User: An exposed loop phenylalanine stands out on this target, a nucleotidyltransferase family protein from Bacteroidota. I have a 66-residue minibinder that sits against it.

Target: MDIFDEEIIKLFAALNDNNVLYIVVGGLAINLHGYDRFTGDVDVWLKDTSANRKNLRQAFVDCDMPDYPMLETMQFVPGWTDFHLNNSVRLDIMTDMKGIDNYSFDECLEMAATAELEDTIIPFLHISQLIDNKKAVDRPKDQLDVIALKRIQEMREQETDLENNIDNDHDEDRSYKGRKR

Starting binder: SPKELTDEQKEKYKKLYKKLLKKYKEFFGEEMEEPIKEVIADELEEYLDDRGLSTESIDWEEWANQ

Co-folded model of the target and the binder:
Amino acid sequence: MDIFDEEIIKLFAALNDNNVLYIVVGGLAINLHGYDRFTGDVDVWLKDTSANRKNLRQAFVDCDMPDYPMLETMQFVPGWTDFHLNNSVRLDIMTDMKGIDNYSFDECLEMAATAELEDTIIPFLHISQLIDNKKAVDRPKDQLDVIALKRIQEMREQETDLENNIDNDHDEDRSYKGRKR
Amino acid sequence: SPKELTDEQKEKYKKLYKKLLKKYKEFFGEEMEEPIKEVIADELEEYLDDRGLSTESIDWEEWANQ
């Protein structure tokens, strides 16, 4: 799947323009974190409120998908309530995320990473929460995903440690300033 | 009533399978080949099934070894 595909960007632009509250999860979120593995669908975690469902319904219409009145009341059951973009990419919508029950949707959205795809800002699940979700689902593909995500997390921590060591080497000014009182 | 893959489609997805297998083995290591083969096959089966295409004519182990 090409994340720069016109229909995928059009979907996210419509979600944002309609103030839909969502977080990208699953394989696309892994790709956005930097692990380029095969994924055939877009997975989004939707905040489950009546207002947000109405906004989602309007976003579908705005990106030339069918009007689905049932979006306002239906249960989202992965594998049974699938939608398709006009390029045949499957859109999976979920309102519950296994393995991260200690966080609310709003907390996860606040912590979410962001990507910019052709001027469209896309929130995707924080790497630690994505790892926890994958561990809880624990399919063979999720086990490979955990390995890859942990490597990325470790590389990010190592990069942060190097930056802190550089900053610490330049902190002599603070030490001198603290003595000026 | 899924449609069978044409010979042209089989060749296309065989190339994709082999590309993914090589890429994942380089990333995860050669010792991970068996779980990698299973994951790629499962992902492509789901992808093709969603598009109304039958995978009954695919021998994944044969594709891995060619």
């Amino acid at each position: 799947m090409d994340i720069f595909d016109e229909e995928i960007i059009k979907l996210f632009a419509a979600l944002n323009d309609n103030n839909v509250l969502y977080i990208v999860v699953g394989g696309l979120a892994i790709n956005l974190h930097g692990y380029d593995r095969f994924t055939g669908d877009v997975d989004v975690w939707l905040k489950d409120t009546s207002a947000n469902r109405k906004n989602l319904r309007q976003a579908f219409v705005d990106c030339d998908m069918p009007d689905y009145p049932m979006l306002e009341t239906m249960q989202f059951v992965p594998g049974w309530t699938d939608f398709h973009l006009n390029n045949s990419v499957r859109l999976d919508i979920m309102t519950d995320m296994k393995g991260i029950d200690n966080y609310s949707f709003d907390e996860c959205l606040e912590m979410a990473a962001t990507a910019e795809l052709e001027d469209t800002i896309i929130p995707f699940l924080h790497i630690s929460q994505l790892i926890d979700n994958k561990k809880a689902v624990d399919r063979p593909k999720d086990q490979l995903d955990v390995i890859a995500l942990k490597r990325i997390q470790e590389m990010r921590e190592q990069e942060t440690d190097l930056e802190n060591n550089i900053d610490n080497d330049h902190d002599e000014d603070r030490s001198y300033k603290g003595r000026k009182r | 009533s899924p449609k069978e893959l044409t010979d042209e489609q089989k060749e296309k997805y065989k190339k994709l399978y082999k590309k993914l297998l090589k890429k994942y083995k380089e990333f995860f290591g050669e010792e991970m080949e068996e779980p990698i083969k299973e994951v790629i096959a499962d992902e492509l089966e789901e992808y093709l099934d969603d598009r109304g295409l039958s995978t009954e004519s695919i021998d994944w182990e044969e594709w891995a070894n060619q």

How do they fit together?

Expert: Every structure and binding outcome here comes from computation, not from measurement. That phenylalanine is target F38, surrounded by binder L20, Y24, E43, L44 and Y47 from two helices. To one side, binder F27, F28 and V39 meet a target helix bearing L144. To the other, binder D50 and R51 reach strands bearing target H84, S88 and R90.

User: The first candidate is E43P/L44E. Both original residues rest on target F38, and E43 also forms a salt bridge with target K141. Does it gain or lose affinity?

Expert: It is predicted to lose a great deal, and no reliable bound arrangement emerges. Proline may disrupt the second helix, while glutamate puts charge against an aromatic ring. Either could be responsible.

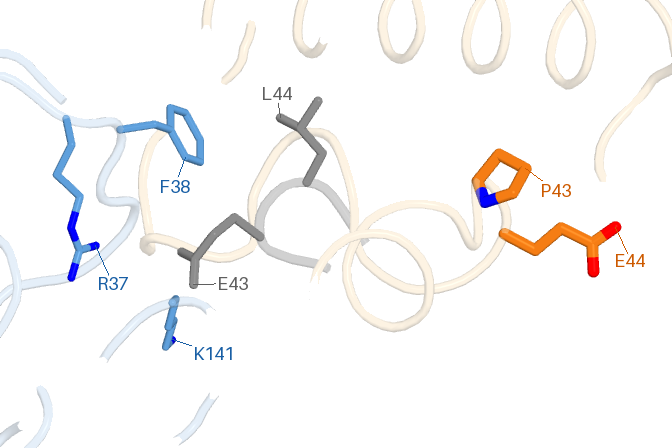
E43P/L44E laid onto the earlier design's pose near target R37, F38 and K141, with old side chains gray, new ones orange and target residues blue. Throughout, dashed lines are the polar contacts of just the one model drawn; a bond that most other predictions lack is treated as absent in the text.

User: Binder Y24 lies against target R37 and hydrogen-bonds to the backbone of target F38. Is Y24W worth pursuing?

Expert: No, predicted binding is much worse. Tryptophan keeps the R37 contact and reaches target L144, but the backbone bond disappears, as does one from binder K23 to target D36. The larger ring probably cannot replace tyrosine's well-placed hydroxyl.

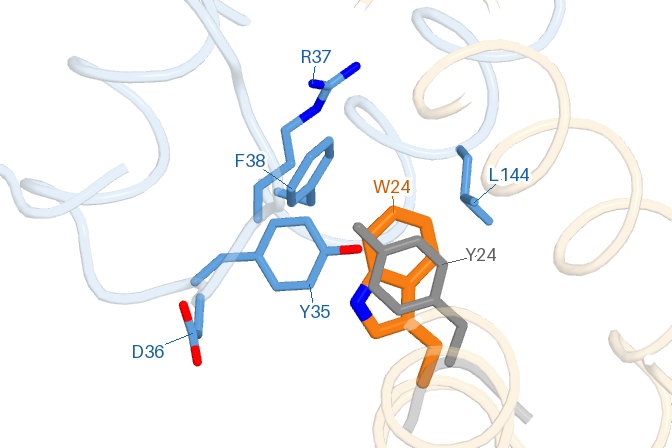
Y24W beside target Y35, D36, R37, F38 and L144.

User: Y24K/Y47L changes that same tyrosine along with binder Y47, which covers target F38 and G40. Does the grip weaken or strengthen?

Expert: It weakens sharply in the prediction, and the binder has no dependable placement. Losing two aromatic rings around target F38 is a plausible cause, though their shares cannot be separated.

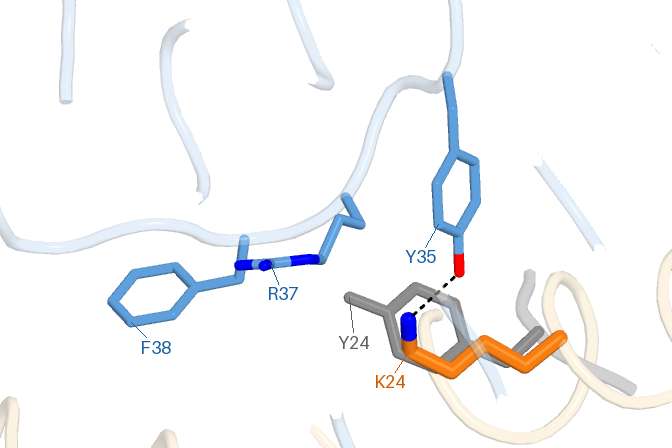
Y24K, from this pair, near target Y35, R37 and F38.

User: Binder I36 only grazes target L144. Would I regret ordering I36T?

Expert: Probably, since modelled binding gets worse. Threonine actually sits more closely against L144, so the local contact does not explain the decline. Farther away, binder K23 loses its hydrogen bond to target D36, and binder D50 its packing against target R90.

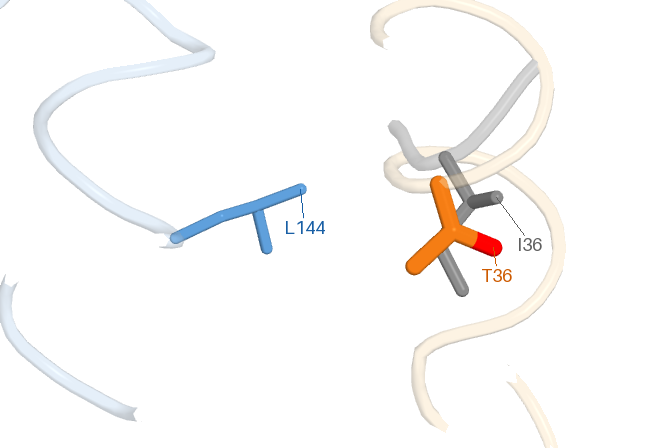
I36T next to target L144.

User: Back to binder Y24, with its hold on target R37 and F38. Does Y24R leave binding intact?

Expert: No, it is expected to impair binding severely. Arginine hydrogen-bonds to target Y35 but gives up both original contacts, and it brings positive charge near target R37. With tryptophan also faring badly, this position seems to need tyrosine's particular combination of ring and hydroxyl.

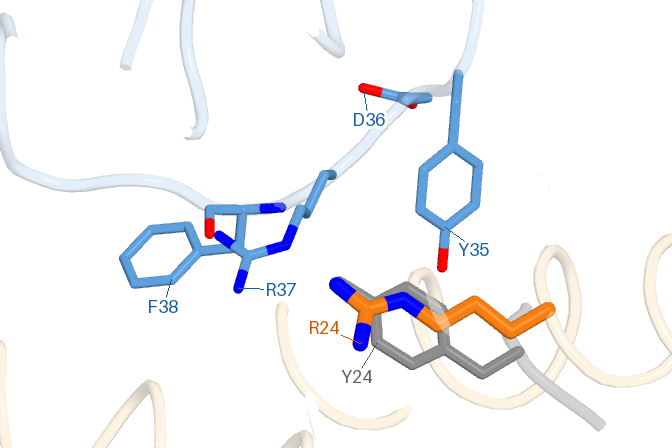
Y24R among target Y35, D36, R37 and F38.

User: Binder D50 has a hydrogen bond to target H84 and a salt bridge with target R90, while binder R51 bonds to the backbone of target S88. Does D50L/R51N weaken or strengthen binding?

Expert: It weakens predicted binding greatly. Leucine merely leans on R90, and asparagine hardly reaches S88. Stripping the polar links from this edge of the site probably causes the loss, but the pair cannot show which substitution costs more.

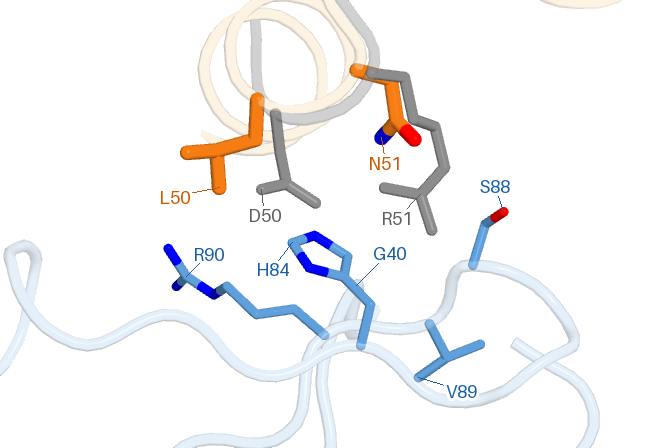
D50L/R51N facing target G40, H84, S88, V89 and R90.

User: Binder P35, in the second helix, has no lasting contact with the target. Does P35M gain or lose affinity?

Expert: It gains predicted affinity and becomes the running best. Methionine settles against target P140 and L144, where a flexible, nonpolar side chain can cover surface that proline leaves unused. That apparently outweighs a few lost contacts, including binder R51's hydrogen bond to target S88.

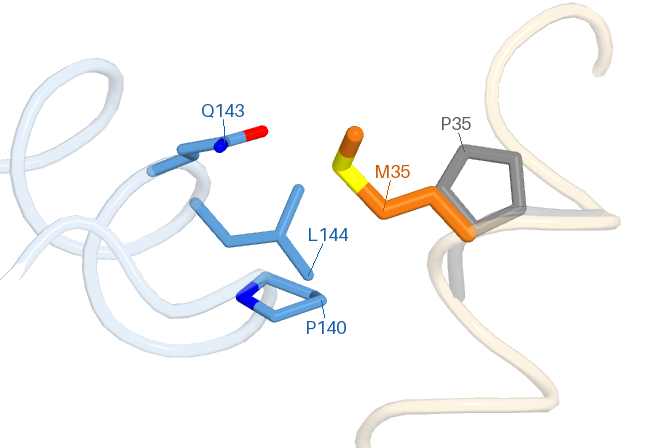
P35M alongside target P140, Q143 and L144.

User: Binder E38 just brushes target P140. Is adding E38N worthwhile?

Expert: Not for binding, which is computed to be about the same. Asparagine makes no persistent target contact, suggesting that this position is peripheral. Small packing gains elsewhere bring no clear benefit, and E38 stays.

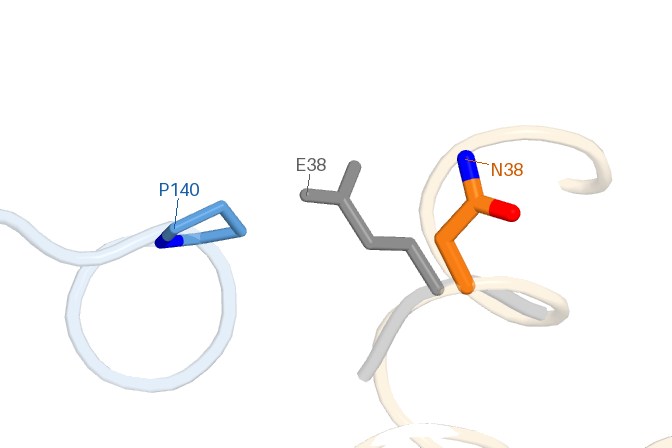
E38N near target P140.

User: Binder F27 sits against target Y35 and A148, and its backbone hydrogen-bonds to target R151. Binder Q66, at the chain's end, has no regular contact. What does F27Y/Q66D do to the grip?

Expert: It strengthens the predicted grip, so both substitutions join P35M in the running best. Tyrosine preserves the old contacts and adds packing against R151, while D66 stays off the target. A ring against arginine is a plausible benefit, but neither substitution is tested alone, so the credit remains shared.

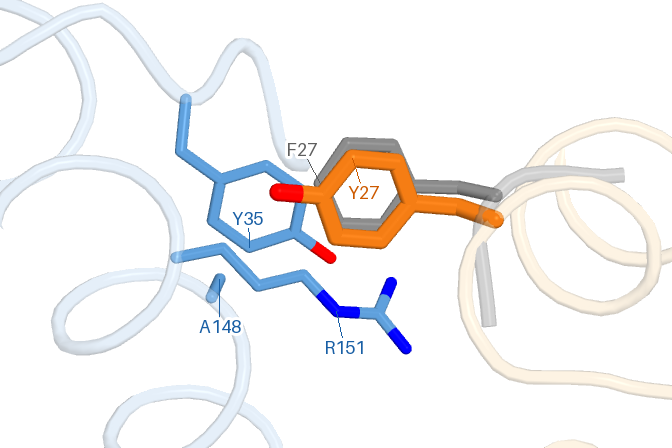
F27Y with target Y35, A148 and R151.

User: In this running best, binder D50 rests against target R90 and pairs with its charge. Would I regret ordering D50S?

Expert: Not really, as predicted binding hardly changes. Serine loses the salt bridge but still touches R90, and its backbone hydrogen-bonds to target H84. Binder E43 also picks up a salt bridge with target R37, which may compensate. The charge at position 50 looks dispensable here, though D50 is retained.

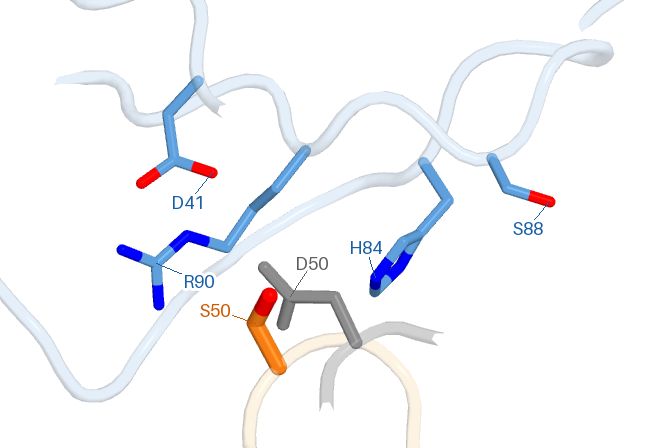
D50S near target D41, H84, S88 and R90.

User: Binder R51 now simply lies against target S88. Does R51N on its own leave binding intact?

Expert: No, it impairs modelled binding. The shorter asparagine only skims S88, so arginine's reach seems useful even without its hydrogen bond. This substitution may therefore account for part of the D50L/R51N loss.

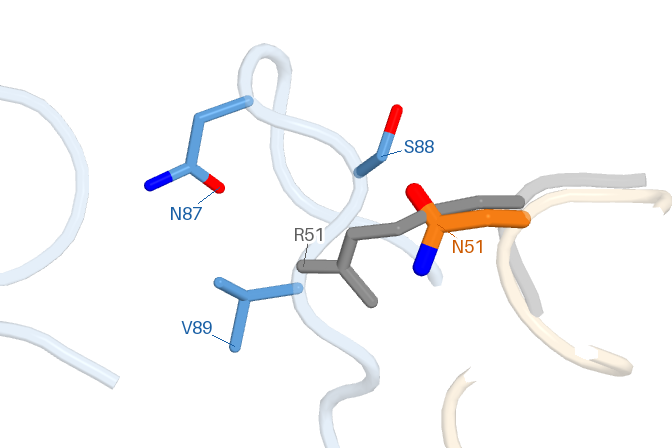
R51N opposite target N87, S88 and V89.

User: Binder F28 nestles among target Y35, L144, I147 and A148. Binder E43 touches target F38 and pairs with target K141. Does F28W/E43L weaken or strengthen binding?

Expert: It weakens it markedly in the prediction. Tryptophan adds a hydrogen bond to Y35 and touches target R151, but binder Y27 loses its hold on A148 and R151. Leucine touches K141 with no charge to offer it. Crowding by the larger ring, the missing salt bridge, or both could be to blame.

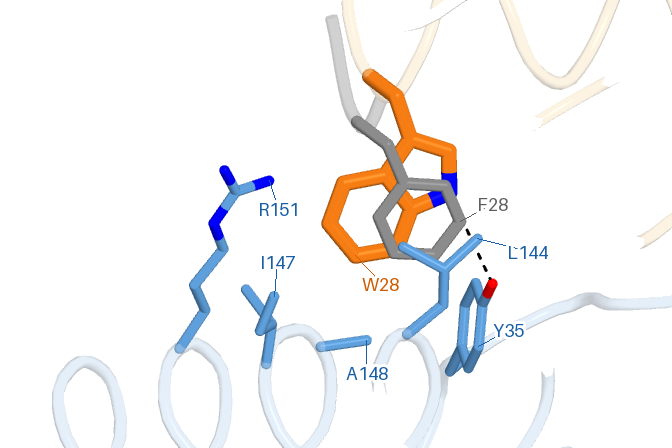
F28W, from this pair, among target Y35, L144, I147, A148 and R151.

User: Binder F28 is still in that pocket by target Y35 and L144. Does F28Y gain or lose affinity against the running best?

Expert: It gains affinity in the model and is carried forward. Tyrosine keeps the packing on target Y35, L144 and I147, gives up A148, and hydrogen-bonds to both Y35 and the L144 backbone. It likely satisfies the pocket's polar groups without tryptophan's bulk. Binder D50 also regains its bond to target H84.

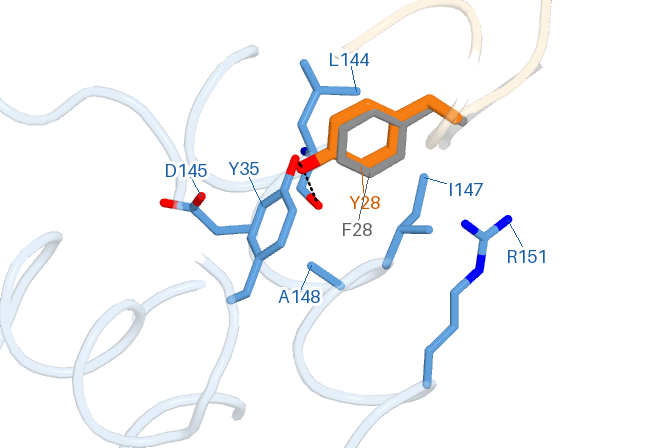
F28Y among target Y35, L144, D145, I147, A148 and R151.

User: Binder L44 presses against target F38. Is L44M worth pursuing?

Expert: Not for binding, which is predicted to hold steady. Methionine makes the same contact, so either of these similarly sized nonpolar residues seems to suit the ring. A salt bridge from binder E43 to target R37 appears without clear benefit, and L44 stays.

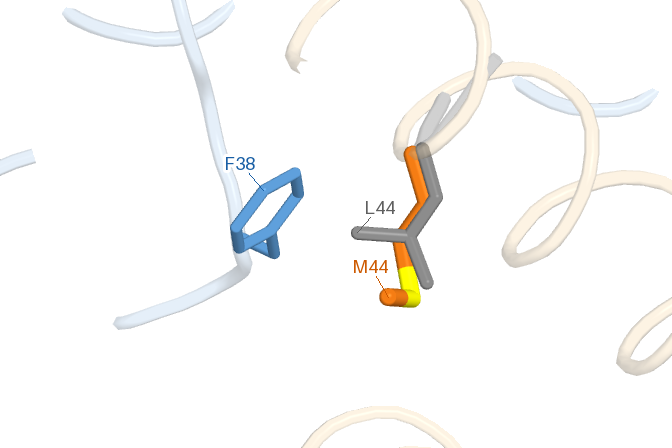
L44M against target F38.

User: Binder K23 has a salt bridge with target D36 and a hydrogen bond to its backbone. Binder D50 engages target H84 and R90. Does K23R/D50Q weaken or strengthen the grip?

Expert: It weakens the computed grip. Arginine has the same charge as lysine, yet finds no stable contact. Glutamine hydrogen-bonds to target D41 and still touches R90, but loses H84 and the salt bridge, while binder R51 slips off target S88. Since D50S is tolerated, I suspect the lost D36 contacts or glutamine's length more than the missing negative charge.

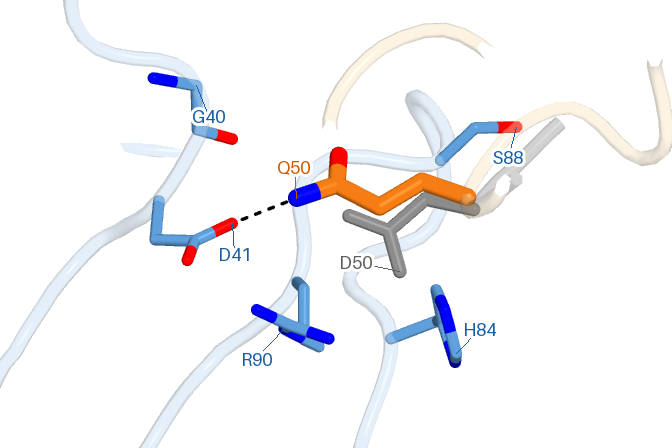
D50Q, from this pair, near target G40, D41, H84, S88 and R90.

User: Which design comes out best overall, and what does this target want?

Expert: The best is F27Y/F28Y/P35M/Q66D, predicted to bind far better than the start, with a confidently modelled interface.

Final binder: SPKELTDEQKEKYKKLYKKLLKKYKEYYGEEMEEMIKEVIADELEEYLDDRGLSTESIDWEEWAND

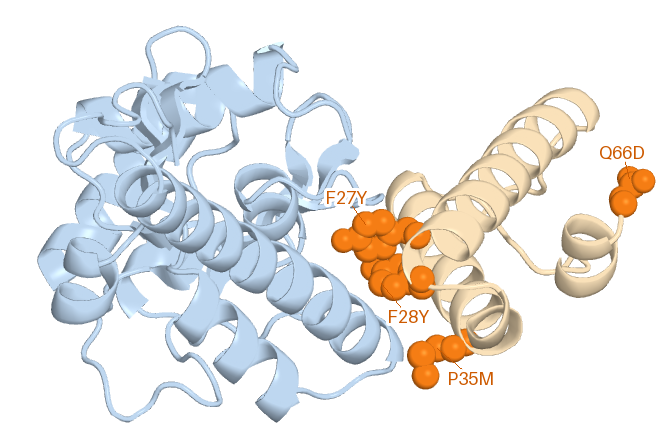
The whole final complex, with the target pale blue, the binder pale orange and the side chains that differ from the start as orange spheres.

The predictions favor enclosing target F38 with binder L20, Y47 and a leucine or methionine at 44, while binder Y24 bonds to its backbone. Along the target helix, they favor tyrosine at binder 28 for both packing and hydrogen bonds, and nonpolar M35 beside V39 to cover target P140 and L144. Binder Y27 fits against target R151, though its benefit is seen only together with Q66D.

Around this core, the favored design pairs binder K23 with target D36 and binder E43 with target K141. It keeps the long R51 against target S88, and a small polar residue, aspartate or serine, at binder 50.

The predictions argue against replacing binder Y24, shortening R51 to asparagine or putting threonine at 36. Proline or added charge in the helix face over target F38, and tryptophan at binder 28, also look risky, although that evidence comes only from paired substitutions.